# Recognition of a glycine cleavage H protein by a minibinder

The target was the lipoyl-binding domain of the Myxococcus xanthus glycine cleavage system H protein: SVVVGVTQHAQESLGDVVYVELPKVGSTVTEGKQFGVIESTKAVSELYSPLTGKVVKVNDGLSDNPSTVNTDPYGAGWIVEIE

The starting design was a 72-residue minibinder: ERERERERERRYMFLWLRYKDENGEEQTFYVILAIDKDGNVSYVGEYNVRTGEFSGDEDDDAVEAFKELLNQ

Modelled complex:
């Protein structure tokens, strides 16, 4: 499986994240197609998948603490796990 | 000009991918996507964090922007 997240550069560009919409576990994401949304104080940004696969896990912690994308993008701020 | 303005307004999304290879070793890649004003998404390329190798379309302006970020 592959864990996907946004980089430090991406979270800085997004601004303060206030909401994250993620796909359902078991759904399929497709390379280059939108699979989710990140809403920040600056804008609403679509998340586009870097690969095609099945969503096996999503970071449910982002529902209560979306700012984790900003504070720990490479760790606790992960987005989805795909295989 | 309008064409130049549109090109300057393209957005880039820098994602990371992390997985364990066949030997159990963790691999990390940066993936670069370009999103234009119309919402069209293009795969620009990827960068292997361990090797420093970039793979993708070298002629894309997004590649130059990515290289500039890495050199800062």
């Amino acid at each position: 499986s592959v864990v996907v997240g946004v980089t430090q550069h991406a979270q800085e560009s997004l601004g303060d994240v206030v909401y994250v919409e993620l796909p359902k576990v078991g759904s399929t994401v497709t390379e280059g197609k939108q699979f989710g949304v990140i809403e920040s104080t600056k804008a609403v940004s679509e998340l586009y998948s870097p690969l095609t696969g099945k969503v096996v896990k999503v970071n449910d912690g982002l529902s209560d603490n979306p700012s984790t994308v900003n504070t720990d993008p490479y760790g606790a701020g992960w987005i989805v796990e795909i295989e | 000009e309008r064409e130049r303005e549109r090109e300057r307004e393209r957005r880039y999304m820098f994602l990371w991918l992390r997985y364990k290879d066949e030997n159990g070793e963790e691999q990390t890649f940066y993936v670069i996507l370009a999103i234009d004003k119309d919402g069209n998404v293009s795969y620009v390329g990827e960068y292997n964090v361990r090797t420093g190798e970039f793979s993708g379309d070298e002629d894309d302006d997004a590649v130059e922007a990515f290289k500039e970020l890495l050199n800062q």

The site centred on the target strand V2–V6 and the following T7, with which the binder's first strand paired through backbone hydrogen bonds. Around it lay the target's E46–P50 segment, its helical residue H9, and its loop residues P73, Y74 and W78.

Every structure and outcome here was computed, and none was confirmed by experiment. Each candidate was made from the parent sequence, the best design up to that point. Residues below belong to the binder unless identified as the target's.

## 1. F14→V + W16→Y + R18→P + V41→T

Against the parent sequence, F14→V + W16→Y + R18→P + V41→T lost heavily on predicted affinity. F14, W16 and R18 had paired their backbones with target T7, G5 and V3, while V41 rested against target G32 and Y48. The candidate could not be placed reliably. Proline lacks an amide hydrogen and may have disrupted the strand pairing, although its effect was not isolated.

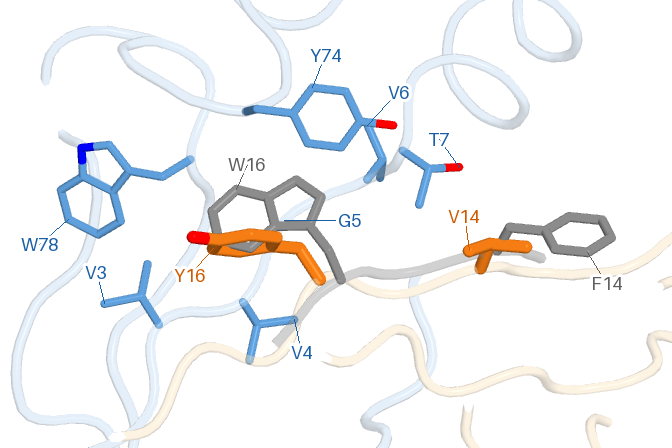
W16→Y and F14→V overlaid on the parent's pose near target G5, T7 and Y74, with old side chains gray, new ones orange and target residues blue. Dashes in these pictures mark polar contacts in a single prediction; only those that persist from model to model count as bonds in the text.

## 2. F14→V + L15→I + L17→F + R18→K

The predicted verdict on F14→V + L15→I + L17→F + R18→K was greatly reduced binding. L15 had fitted against target V6 and P50, L17 against target V2, V4 and P50, and R18 had hydrogen-bonded to the backbone of target Y74. No dependable complex emerged. Each substitution preserved hydrophobicity or charge, suggesting that side-chain shape also mattered along this strand.

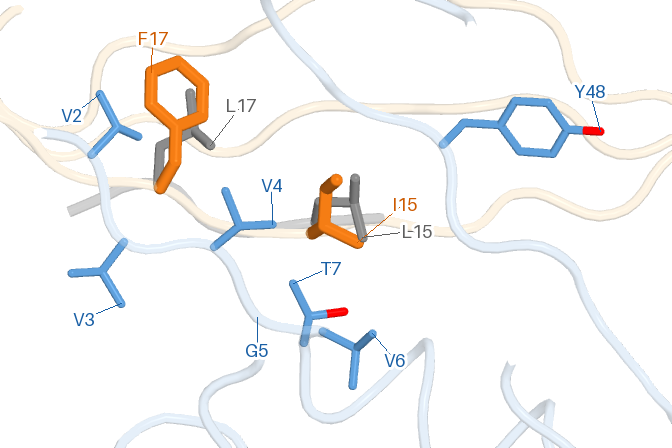
L17→F and L15→I beside target V2–T7 and Y48.

## 3. W16→F + K67→E

Computation gave W16→F + K67→E essentially unaltered binding, and the parent sequence was retained. F16 kept the backbone pairing with target G5 and the packing against target V4, V6 and Y74. It gave up the indole's wider reach and its hydrogen bonds to the backbone of target V6 and P73, which therefore seemed dispensable. Position 67 stayed off the interface, while Q72 gained contact with target H9.

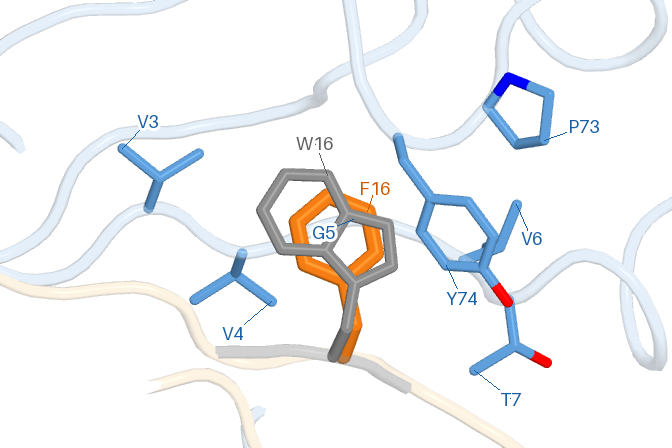
W16→F among target V3–T7, P73 and Y74.

## 4. L15→Q + R18→Y + Y30→F + V41→Y

As for L15→Q + R18→Y + Y30→F + V41→Y, the candidate was predicted to bind far worse. Its position on the target was uncertain. Glutamine put a polar amide where leucine had met target V6 and P50, and tyrosine at 41 may have crowded target G32 and Y48. Altering R18, or Y30 beside target T7, could also have contributed.

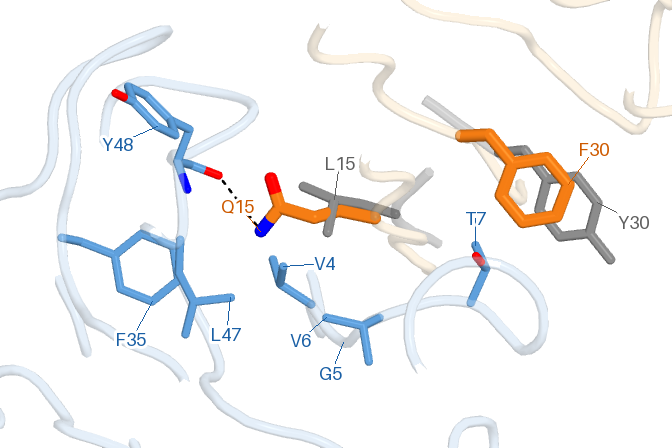
L15→Q and Y30→F with target V4–T7, L47 and Y48.

## 5. W16→N + L33→T

Candidate W16→N + L33→T, modelled against the target, showed a large loss in affinity. No credible binding arrangement remained. W16 had spanned the target's strand and its P73–W78 loop, and L33 had leaned on target Y48. Small polar replacements probably left these surfaces poorly covered.

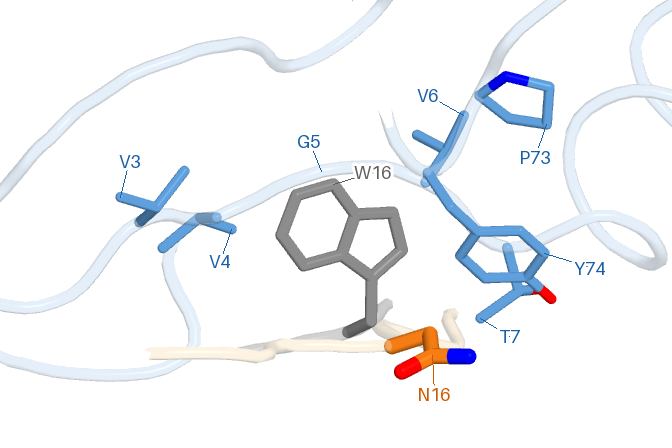
W16→N superimposed on the parent's pose, with target V3–T7, P73 and Y74.

## 6. F14→Y + W16→F + Y19→F + G39→K

Against the parent sequence, F14→Y + W16→F + Y19→F + G39→K won on predicted affinity. G39 had only grazed target Y48, whereas K39 formed a salt bridge with target E46, already a partner of R11. Y14 kept the hydrogen bonds to target T7 and extended to target H9. F16 again covered less than tryptophan, and F19 still met target V2. The added charge pairing and the reach of Y14 were plausible sources of the gain, but neither was tested alone. This candidate became the parent sequence.

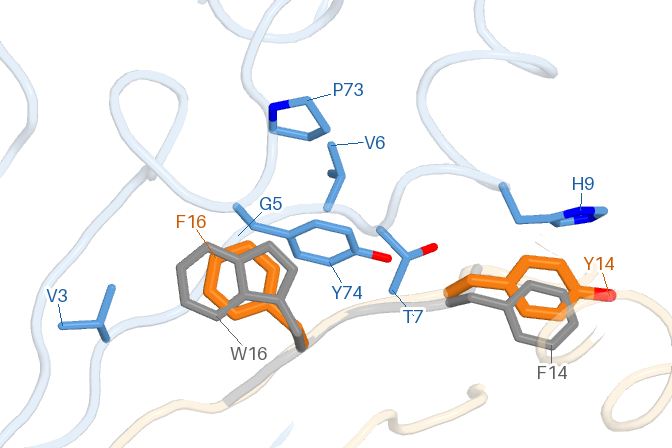
W16→F and F14→Y near target G5, T7, H9 and Y74.

## 7. F16→L + L17→Y

The computed verdict on F16→L + L17→Y was sharply reduced binding. The candidate had no well-defined position on the target. Leucine lacked the flat ring that F16 had laid over target G5 and against target Y74. Tyrosine brought bulk and a hydroxyl to the nonpolar patch of target V2, V4 and P50. Either could have spoiled the fit.

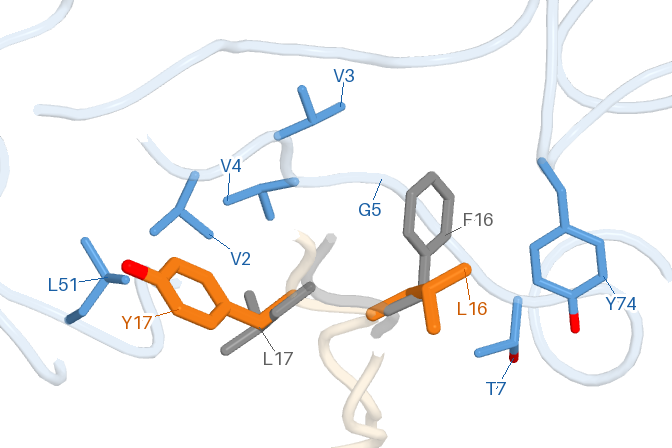
F16→L and L17→Y overlaid on the parent's pose beside target V2–G5 and Y74.

## 8. Y14→L + R18→P

Much weaker binding was computed for Y14→L + R18→P. Y14 had engaged target T7 and H9, and R18 target V3 and Y74, but their replacements could not be located with confidence. As in candidate 1, loss of the ring at 14 coincided with a proline in the pairing strand, so the two explanations remained entangled.

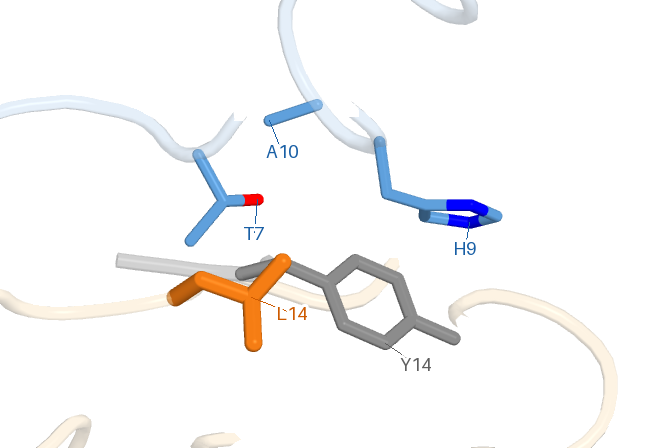
Y14→L placed on the parent's pose near target T7, H9 and A10.

## 9. V31→R + Q72→M

In the case of V31→R + Q72→M, the candidate was expected to bind about as well as the parent sequence, which was kept. V31 had scarcely reached target P50, whereas R31 hydrogen-bonded to its backbone. M72 lost glutamine's contacts with target Q8 and H9. Elsewhere, Y14 reached target A10 and E68 met target H9, while L17 left target V4. These gains and losses may have cancelled.

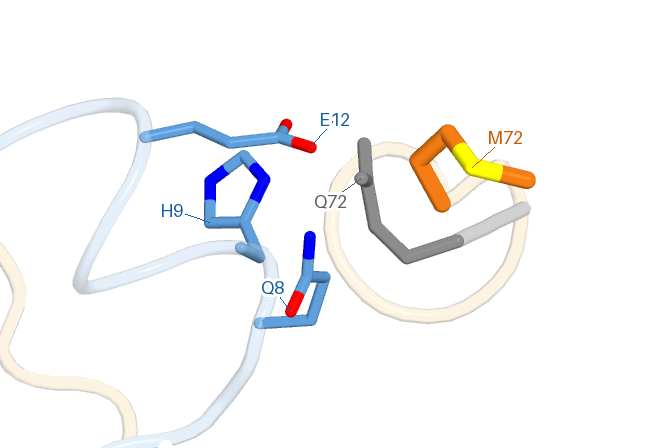
Q72→M with target Q8, H9 and E12.

## 10. Y14→I + F16→I + R18→W + L69→Q

Candidate Y14→I + F16→I + R18→W + L69→Q, assessed against the target, suffered a large loss in predicted affinity. No trustworthy complex was obtained. The residues paired with target T7, G5 and V3 all changed together, while L69 had only brushed target T7 and H9. Isoleucine generally suits strands, so lost aromatic packing or the replacement of arginine seemed likelier causes than poor strand formation.

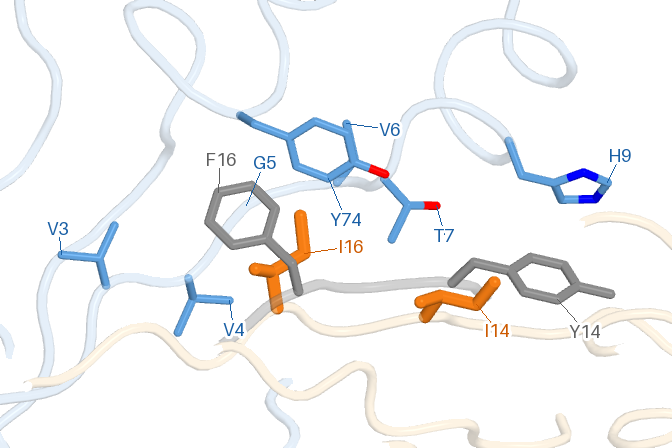
F16→I and Y14→I superimposed on the parent's pose along target V3–T7, H9 and Y74.

## 11. E7→R + Y43→L

Compared with the parent sequence, E7→R + Y43→L came out ahead on modelled affinity. Neither position 7, in the first helix, nor position 43, in the third strand, held a lasting target contact before or after. F66 newly touched target H9. An indirect effect through the binder's fold or charge was possible, but the contacts did not establish a cause. Both substitutions were carried forward.

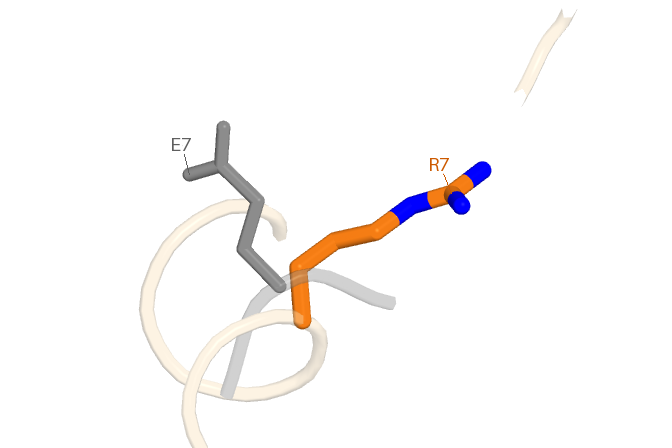
E7→R, with no target residue near enough to appear.

## 12. F54→L + L69→M

For F54→L + L69→M, the modelled verdict was reduced binding. M69 kept leucine's contact with target H9 and added target T7, and L33 reached target P50. However, M13 lost target Y48 and F66 lost target H9. Position 54 lay off the interface with either side chain, so any effect of shrinking it presumably passed through the binder's own packing.

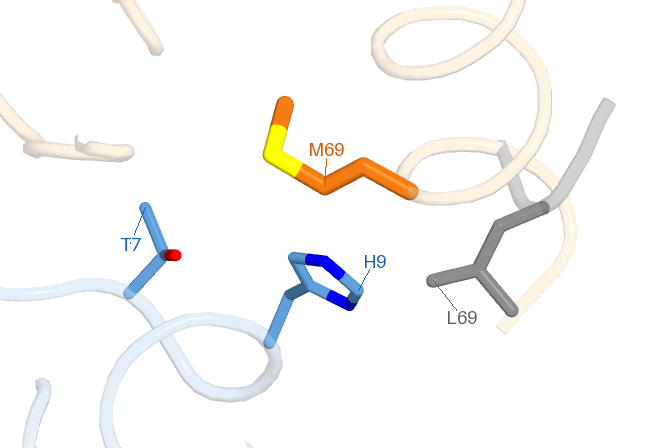
L69→M beside target T7 and H9.

## 13. F16→W + F19→Y + K39→G + G56→Y

The calculation for F16→W + F19→Y + K39→G + G56→Y predicted weaker binding. W16 recovered its broad footprint and its hydrogen bonds to target V6 and P73, Y19 still met target V2, and position 56 remained out of contact. Removing K39 abolished its salt bridge with target E46, and F66 withdrew from target H9. Because tryptophan and phenylalanine had looked interchangeable in candidate 3, the lost salt bridge was a reasonable, though unproven, explanation.

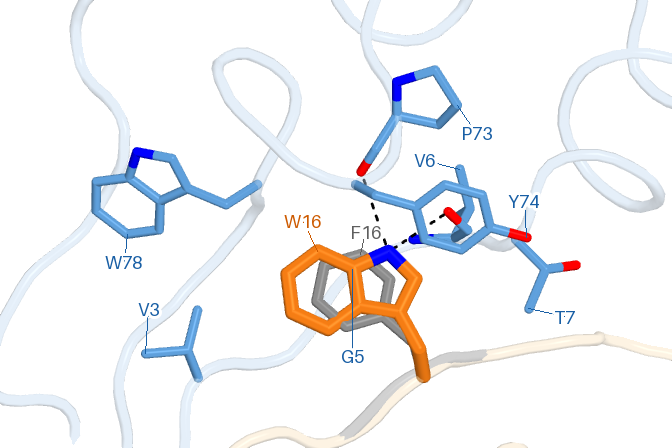
F16→W among target G5, V6, P73, Y74 and W78.

## 14. F29→W + G45→A

With F29→W + G45→A, the candidate was predicted to bind about the same, and the parent sequence stood. Neither position engaged the target consistently, before or after. Y30 gained a hydrogen bond to target Y74, while Y14 lost one between its backbone and target T7, an exchange that appeared roughly neutral.

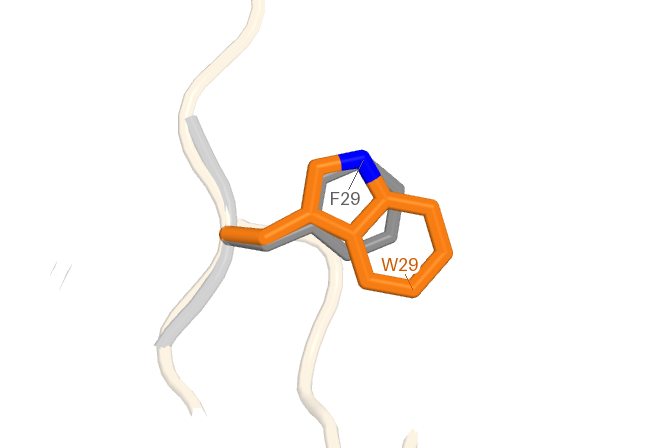
F29→W, too far from the target for any of its residues to be drawn.

## 15. E64→R + L69→M

Candidate E64→R + L69→M, modelled against the target, gained affinity and became the parent sequence. M69 lay against target H9 as leucine had, and neither residue at 64 made a persistent contact, so the contacts left the gain unexplained. L69→M had also appeared in the weaker candidate 12, which suggested that the accompanying substitution mattered. Reversing the charge at 64 might have suited the acidic target at longer range.

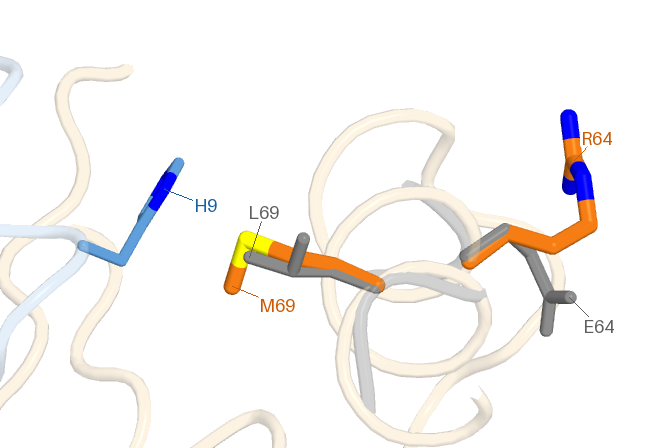
L69→M and E64→R with target H9.

## 16. L17→F + Y30→E

Set against the parent sequence, L17→F + Y30→E fell far behind on predicted affinity. F17 retained target V2 and P50 but lost target V4. E30 kept tyrosine's partners, target T7 and Y74, including the hydrogen bond. Y14 lost a hydrogen bond to target T7 and F66 left target H9, although Y14 reached target A10 and L33 reached target P50. A poorly fitting ring at 17, or the cost of partly burying a carboxylate at 30, could have accounted for the decline.

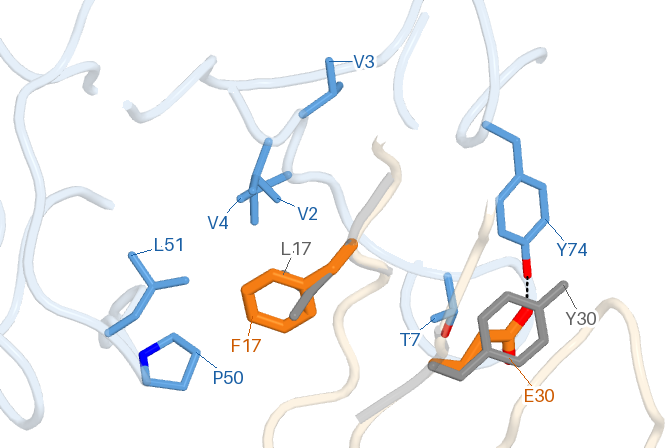
L17→F and Y30→E near target V2, V4, T7, P50 and Y74.

## What the target favored

The best design overall was candidate 15: ERERERRRERRYMYLFLRFKDENGEEQTFYVILAIDKDKNVSLVGEYNVRTGEFSGDEDDDAVRAFKEMLNQ

It carried E7→R + F14→Y + W16→F + Y19→F + G39→K + Y43→L + E64→R + L69→M. Its interface was modelled with confidence, and its predicted binding was far better than that of the starting design.

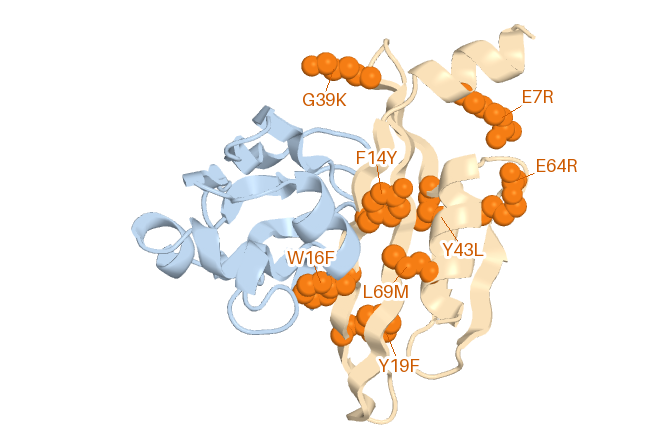
The final complex, with the target pale blue, the binder pale orange and side chains that differ from the start as orange spheres.

The predictions favored a binder strand whose positions 14, 16 and 18 paired with the backbone of target T7, G5 and V3. The preferred side chains were tyrosine or phenylalanine at 14, phenylalanine or tryptophan at 16, and arginine at 18. Between them, leucines at 15 and 17 covered the target's valines and P50, and an aromatic residue at 19 met target V2.

Around this strand, the favored arrangement set R11 and K39 against target E46, the hydrophobic M13, L33, I35 and V41 around target Y48, Y30 against target T7 and Y74, and F66 and M69 against target H9. Replacing glutamate with arginine away from the interface twice accompanied a predicted gain.

The predictions disfavored candidates with proline or other replacements at 18, nonaromatic residues at 14 or 16, aromatic rings at 17, polar residues at 15 or 33, or glutamate at 30. Because substitutions always came in groups, these preferences remained inferences about the individual positions.